# Side-chain swaps in a minibinder for an SRPBCC domain-containing protein

The binder covers a patch formed by a helical stretch near the target's C-terminus, together with neighbouring loop and strand residues. Leucine, valine and phenylalanine side chains lie there among several arginines. The target is an SRPBCC domain-containing protein from Alphaproteobacteria, possibly one domain of a longer chain, and the binder is a helical miniprotein of 64 residues.

Target sequence: MTIRWLDGFEPANSPVHVVNRIETVTDPQLVWRRLIRAADWPLIYANANKVKIEGGGADLFAGAHFTWRTFGVALKTRVTEFEPETRIAWLAESTGVRAYHAWLITPRNGGGCTILTEETQHGLVARVGRRLFPDRMERWHQKWLEALAA

Starting binder sequence: SAKEEQTDRLAKRIKEAAKEYAKENGIHSDDAEEVMEKYLKAYPKDFQRFGVEVEEEYAEEVAQ

Predicted structure:
Amino acid sequence: MTIRWLDGFEPANSPVHVVNRIETVTDPQLVWRRLIRAADWPLIYANANKVKIEGGGADLFAGAHFTWRTFGVALKTRVTEFEPETRIAWLAESTGVRAYHAWLITPRNGGGCTILTEETQHGLVARVGRRLFPDRMERWHQKWLEALAA
Amino acid sequence: SAKEEQTDRLAKRIKEAAKEYAKENGIHSDDAEEVMEKYLKAYPKDFQRFGVEVEEEYAEEVAQ
């Protein structure tokens, strides 16, 4: 199983592409609940804050719109893929950045799961950010995976 | 190409601003990435603001 890409955000067509994965004994259902509880992201992922889901509530859902901050950037974000316990993806936008961030949870034989997350980005700010900080996104996304997998 | 030129212009502006920030704040690190990260934490909107300026300058040049 692999990430499903929004048209135009495939890695081959994107100047920025980040890939992270982790294996865990934690059940896929618990990982999913932690991942979709966006209101709690600041509690488990230091690089996320000011998460607000349009309409209120703590959990993401199919087609949800939300705003949040990461890497110092305020993002307007829309959930574009939502398969409970398996896949979530969202399109995030700010000045100079359009980013597609996707997650895939695959159950493991014998229990637990593998969590794959990938992000592609477009825009001048995205291209320069990647040049200036060549591995920062991977370092932070791995911390996010570790928190989800705990 | 046009994308490479814009990228170079923005990178240059950010690097210059980070150097000025380091001087003004007595930061003596030899790690340019560390200095730049400190600068952008202090002024998180500068990256996007400079990006807009670079894009507008390019658009004006092409229109002439």

All structures here are predicted, and every outcome is computed from their interfaces rather than measured. Each trial makes one or more swaps in the binder and is compared with the best design so far, initially the starting sequence.

## Trial 1: E55D

E55D, in the binder's third helix, is predicted to be deleterious. E55 rests against target L124, whereas the shorter aspartate hardly reaches it. Binder Q48 also loses its hydrogen bond to the backbone of target T95, although binder T7 gains contact with target R127. Since the charge is unchanged, side-chain reach probably matters here.

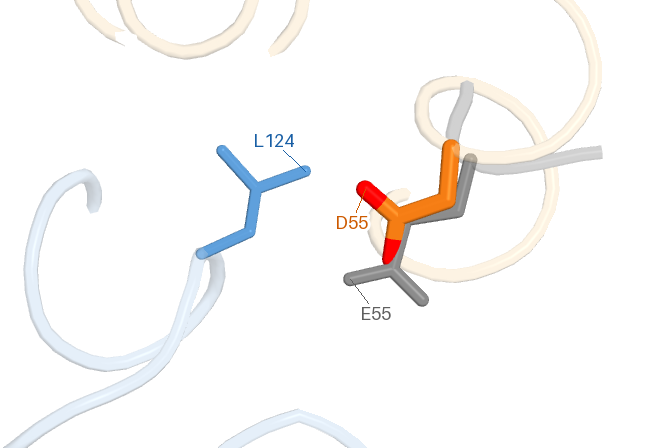
E55D beside target L124, with the old side chain gray, the new one orange and target residues blue. The close-ups each come from a single predicted structure, whose polar contacts are dashed; a bond that most other predictions lack is treated as absent in the text.

## Trial 2: I14Q

I14Q, in the first helix, is expected to hurt badly. I14 lies against target L132, and with glutamine in its place the complex cannot be modelled with confidence. A polar amide is likely a poor substitute for a branched hydrocarbon next to this leucine.

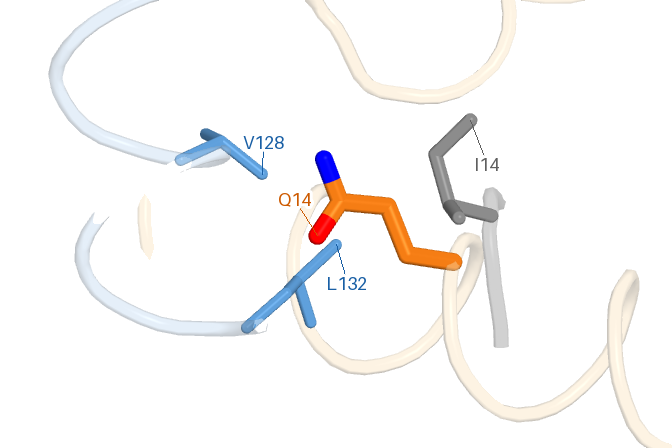
I14Q, overlaid on the earlier design's pose, with target V128 and L132.

## Trial 3: G51M

With G51M, in the third helix, predicted binding is essentially unchanged. Glycine only grazes target L124, while methionine lies against both L124 and V125. Other contacts shift: binder A11 meets target R131 and L132, but binder Q6 leaves target L124 and binder Q48 loses its hydrogen bond to target S94. Gains and losses may cancel, and the swap is not kept.

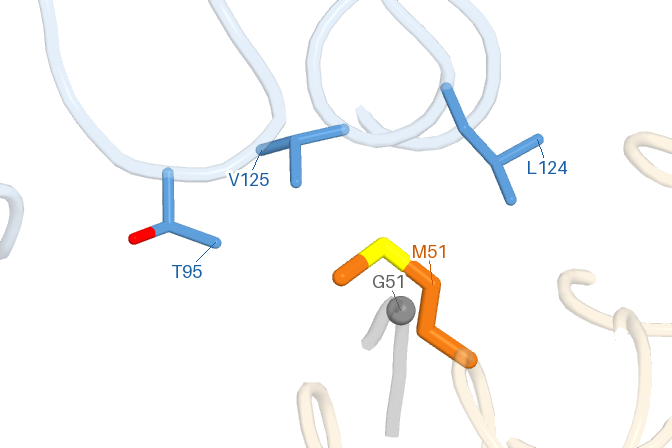
G51M with target T95, L124 and V125.

## Trial 4: E33K + P44N

The predicted effect of E33K + P44N is strongly negative. Binder E33, in the second helix, contacts target F133 near the like-charged D135, and the loop residue P44 brushes target G72. The variant has no reliable placement on the target. Lysine might suit D135 but be repelled by nearby target R139, and losing proline could loosen the loop. The two effects cannot be separated.

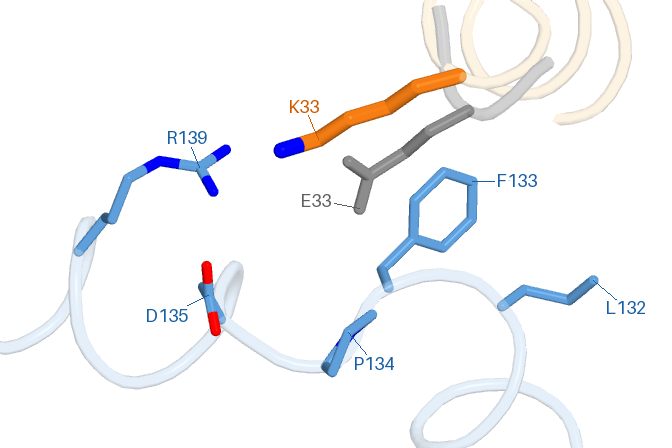
E33K with target F133, D135 and R139.

## Trial 5: E37P

E37P, in the second helix, comes out far behind in the prediction. Proline still touches target F133, as glutamate does, but binder M36 loses target L132 and binder V54 loses target L124. Proline cannot donate a backbone hydrogen bond, so it probably distorts the helix and displaces other side chains.

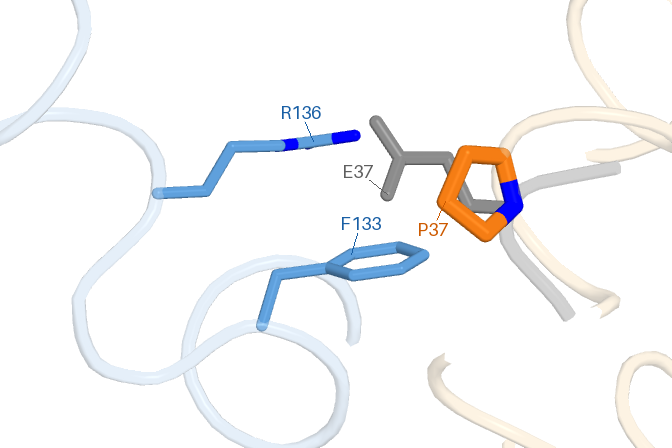
E37P with target F133 and R136.

## Trial 6: D8R + L10R

Predicted binding is sharply reduced by D8R + L10R, both in the first helix. D8 forms a salt bridge with target R131, and L10 nestles against target L124, V125 and V128. With both arginines present, no convincing complex emerges. One sets positive charge against positive charge and the other puts charge on a nonpolar surface, so either could be responsible.

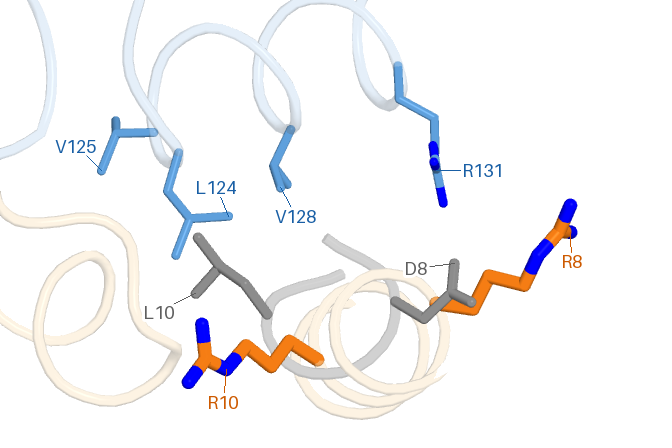
D8R + L10R, overlaid on the earlier design's pose, with target L124, V125, V128 and R131.

## Trial 7: E37N + Q48N

E37N + Q48N is predicted to be highly deleterious. N37 keeps the contact that E37 makes with target F133. In the third helix, Q48 hydrogen-bonds to target S94 and the backbone of T95, but N48 makes no lasting contact. Asparagine offers the same amide on a shorter arm and probably falls short, though the swap at 37 may also contribute.

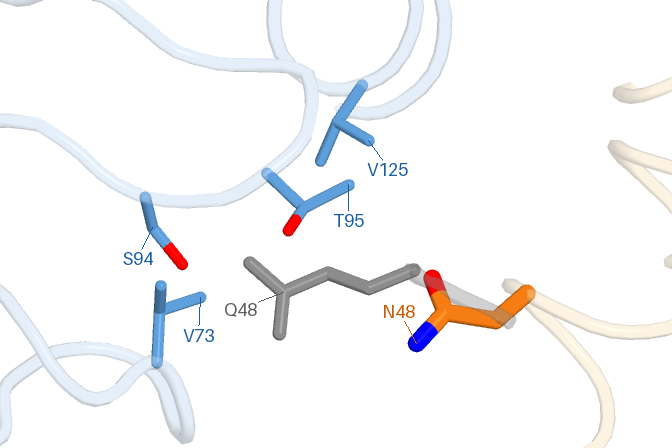
Q48N with target V73, S94, T95 and V125.

## Trial 8: G51A + E55P

G51A + E55P falls well behind in the prediction. Alanine at 51, much like glycine, only skims the target around L124 and V125. Proline at 55 gives up the glutamate's contact with target L124, and binder Q48 no longer rests on target T95. Since even methionine is tolerated at 51, proline in the third helix is the likelier cause.

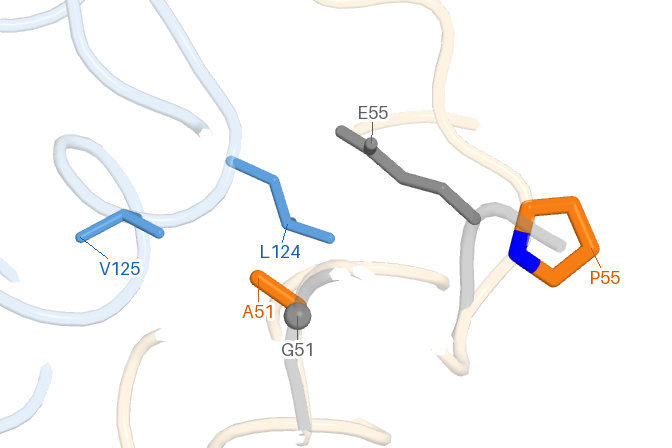
G51A + E55P with target L124 and V125.

## Trial 9: Q6W

Q6W, in the first helix, is expected to hurt considerably. Q6 sits against target L124, and the tryptophan variant yields no dependable pose. A nonpolar ring might seem a good partner for leucine, but this one may be too bulky for the space.

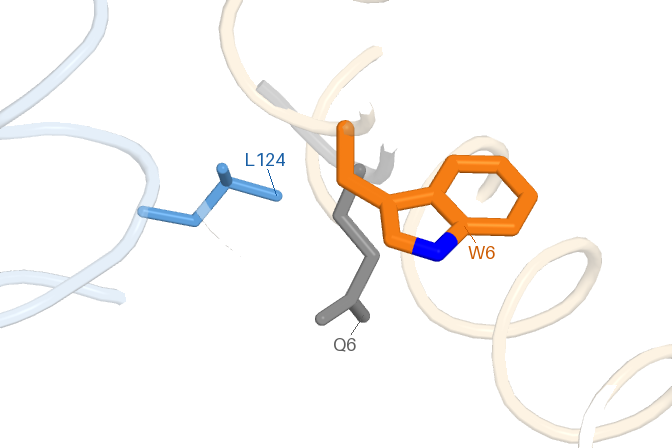
Q6W beside target L124.

## Trial 10: E37M + L40Y

For E37M + L40Y, the predicted effect is large and negative. Both original residues contact target F133 from the second helix, and the variant's position on the target is uncertain. Methionine and tyrosine can each pair well with an aromatic ring, so the contacts explain little, and neither swap can be singled out.

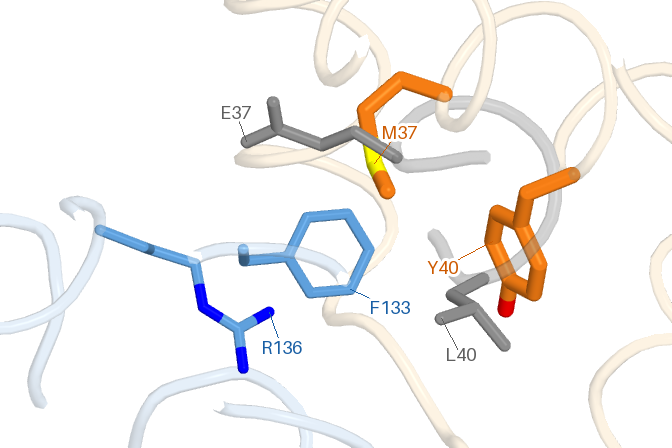
E37M + L40Y with target F133 and R136.

## Trial 11: Q6D

Predicted binding is reduced with Q6D. Aspartate still touches target L124, as glutamine does, so the contacts do not account for the decline. A short, charged side chain may be less comfortable beside leucine, and aspartate is also less favorable within a helix.

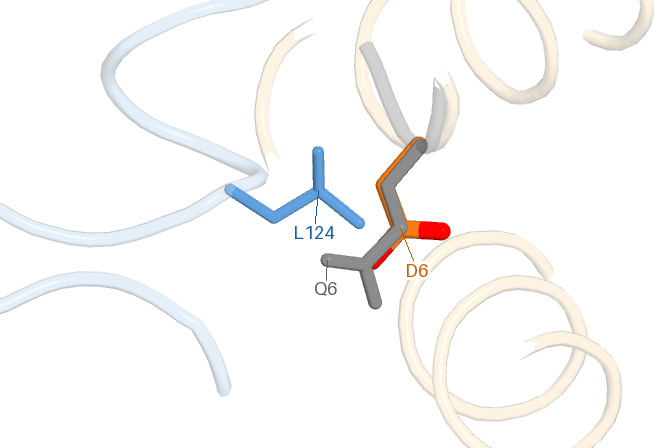
Q6D beside target L124.

## Trial 12: K3A

K3A, near the start of the first helix, is predicted to be beneficial. K3 presses against target R127, bringing two positive charges together, whereas alanine is uncharged and scarcely touches it. Relief of that repulsion probably outweighs the lost packing, including that of binder V54 on target L124. The K3A variant becomes the best design so far.

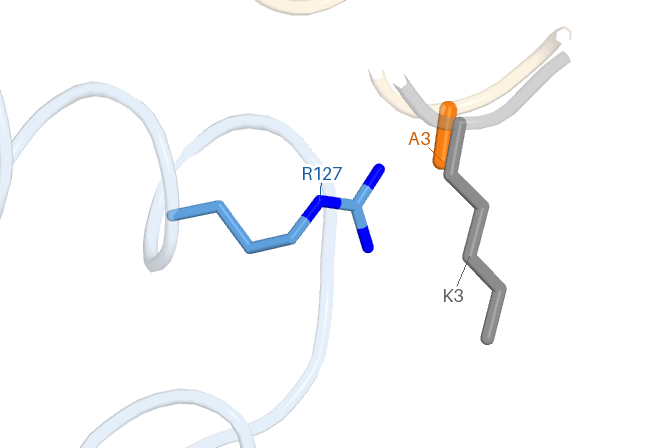
K3A beside target R127.

## Trial 13: L40E + E55G

Added to the K3A design, L40E + E55G is expected to hurt severely. L40 contacts target F133 and E55 contacts target L124, and without them the binder has no well-defined pose. Glutamate brings charge to an aromatic surface, while glycine removes a side chain and tends to weaken a helix. Both may contribute.

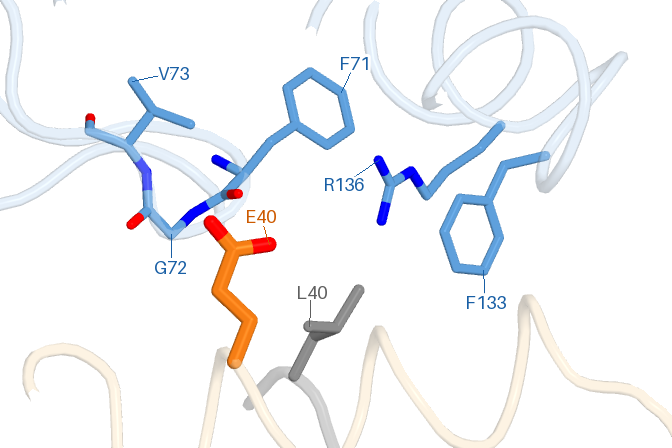
L40E, overlaid on the earlier design's pose, with target F71, F133 and R136.

## Trial 14: L40Y + F47W

L40Y + F47W is predicted to be neutral. Y40 keeps the leucine's contact with target F133, reaches F71 and R136, and hydrogen-bonds to the F71 backbone. In the third helix, W47 retains the phenylalanine's contacts with target V128 and G129 but trades V125 for L132 and F133. Binder L10 and Q48 also lose target V125, which may offset the gains. Tyrosine can therefore fit at 40 in this combination, unlike in trial 10, but the pair is not kept.

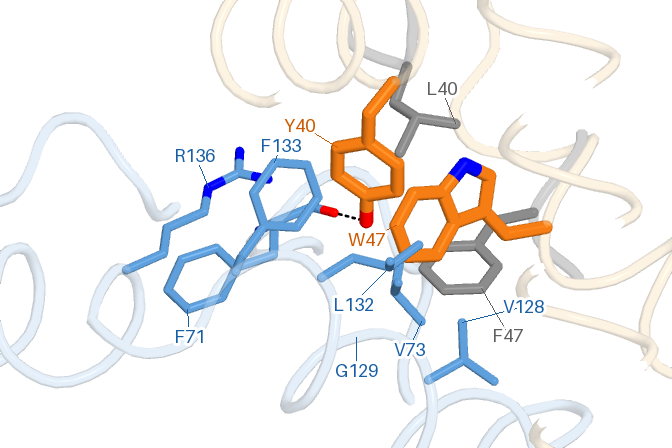
L40Y + F47W with target F71, V128, G129, L132, F133 and R136.

## Trial 15: M36Q

M36Q, in the second helix, comes out behind in the prediction. Methionine spans target L132 and F133, while glutamine keeps only F133, and binder L10 and Q48 slip off target V125. The two side chains are similar in length, which suggests that methionine's nonpolar character is what suits this spot.

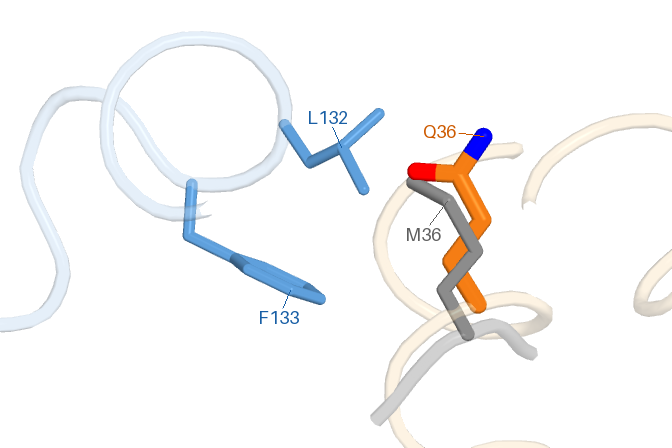
M36Q with target L132 and F133.

## Trial 16: Q6Y + E33Y

Predicted binding is greatly reduced with Q6Y + E33Y. In the best design so far, Q6 touches target L124, and E33 both contacts target F133 and forms a salt bridge with R139. The variant cannot be placed with confidence. Tyrosine cannot form that salt bridge, and a ring at 6 recalls the tryptophan of trial 9, so either swap could be at fault.

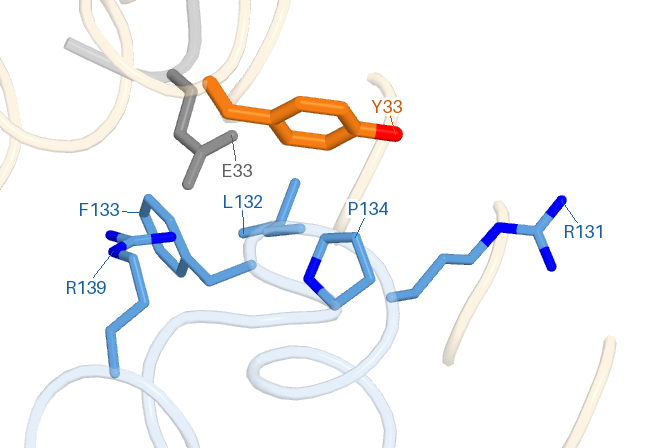
E33Y with target L132, F133 and R139.

## Trial 17: L10F + L40A

L10F + L40A has a strongly negative predicted effect. F10 keeps the leucine's contacts with target L124, V125 and V128, but A40 no longer reaches target F133. Binder F47 shifts onto F133 and abandons target V125, V128 and G129. The larger ring at 10 may push it away, or the gap at 40 may draw it over.

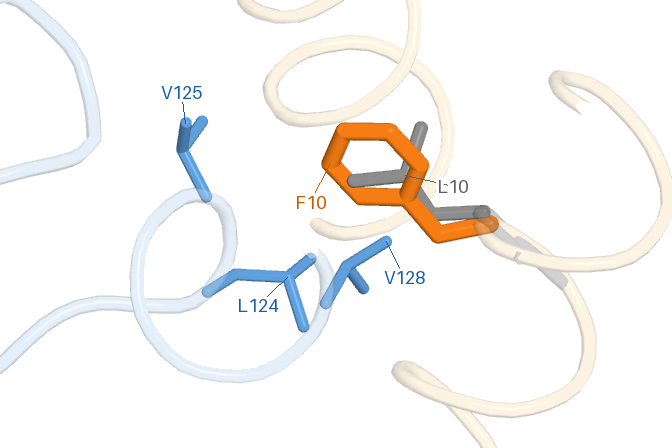
L10F with target L124, V125 and V128.

## Trial 18: A11E + E34K

Predicted binding is improved by A11E + E34K. In the first helix, A11 makes only glancing contact with target V128 and L132, whereas E11 lies along R131 and L132 and forms a salt bridge with R131. Binder T7 gains a hydrogen bond to target R127, and binder F47 reaches target L132. Position 34, in the second helix, has no persistent target contact before or after. The new salt bridge is a plausible explanation, but neither swap is tested alone. Both are kept.

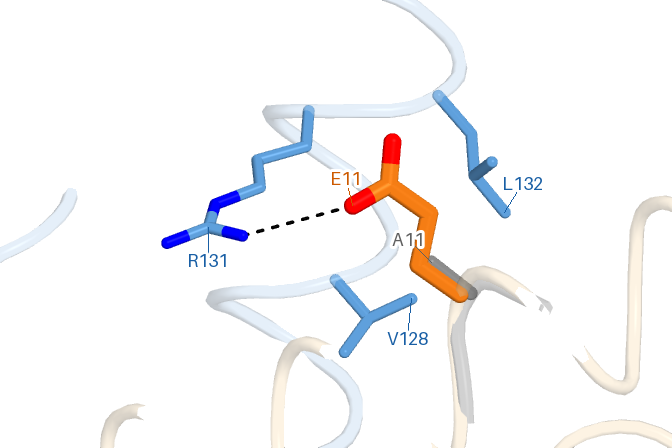
A11E with target V128, R131 and L132.

## The final design and what the target favors

The best design overall carries K3A + A11E + E34K. Its interface is modelled with confidence, and its predicted binding is much better than that of the starting design.

Final binder sequence: SAAEEQTDRLEKRIKEAAKEYAKENGIHSDDAEKVMEKYLKAYPKDFQRFGVEVEEEYAEEVAQ

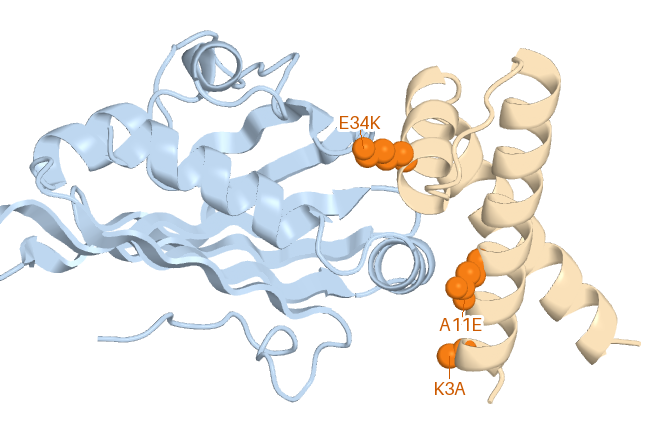
The final complex, with the target pale blue, the binder pale orange and the side chains that differ from the start as orange spheres.

The predictions favor nonpolar side chains over the target's hydrophobic ridge. Binder L10 and F47 cover target V125 and V128, I14 and M36 meet target L132, and M36 and L40 meet target F133. Tyrosine at 40 with tryptophan at 47 is tolerated, without a predicted gain.

Around that ridge, the predictions favor acidic or neutral partners for the target's arginines: binder D8 and E11 for R131, E33 for R139, and a small, uncharged residue at 3 beside R127. Longer polar side chains appear to suit the edges, with binder Q48 reaching target S94 and T95, and Q6 and E55 flanking target L124.

The predictions argue against positive charge facing the arginines, polar replacements in the hydrophobic contacts, prolines at helical positions 37 and 55, large rings at 6, and shorter side chains at 6, 40, 48 and 55. Several of these cautions rest on paired swaps and are correspondingly less certain.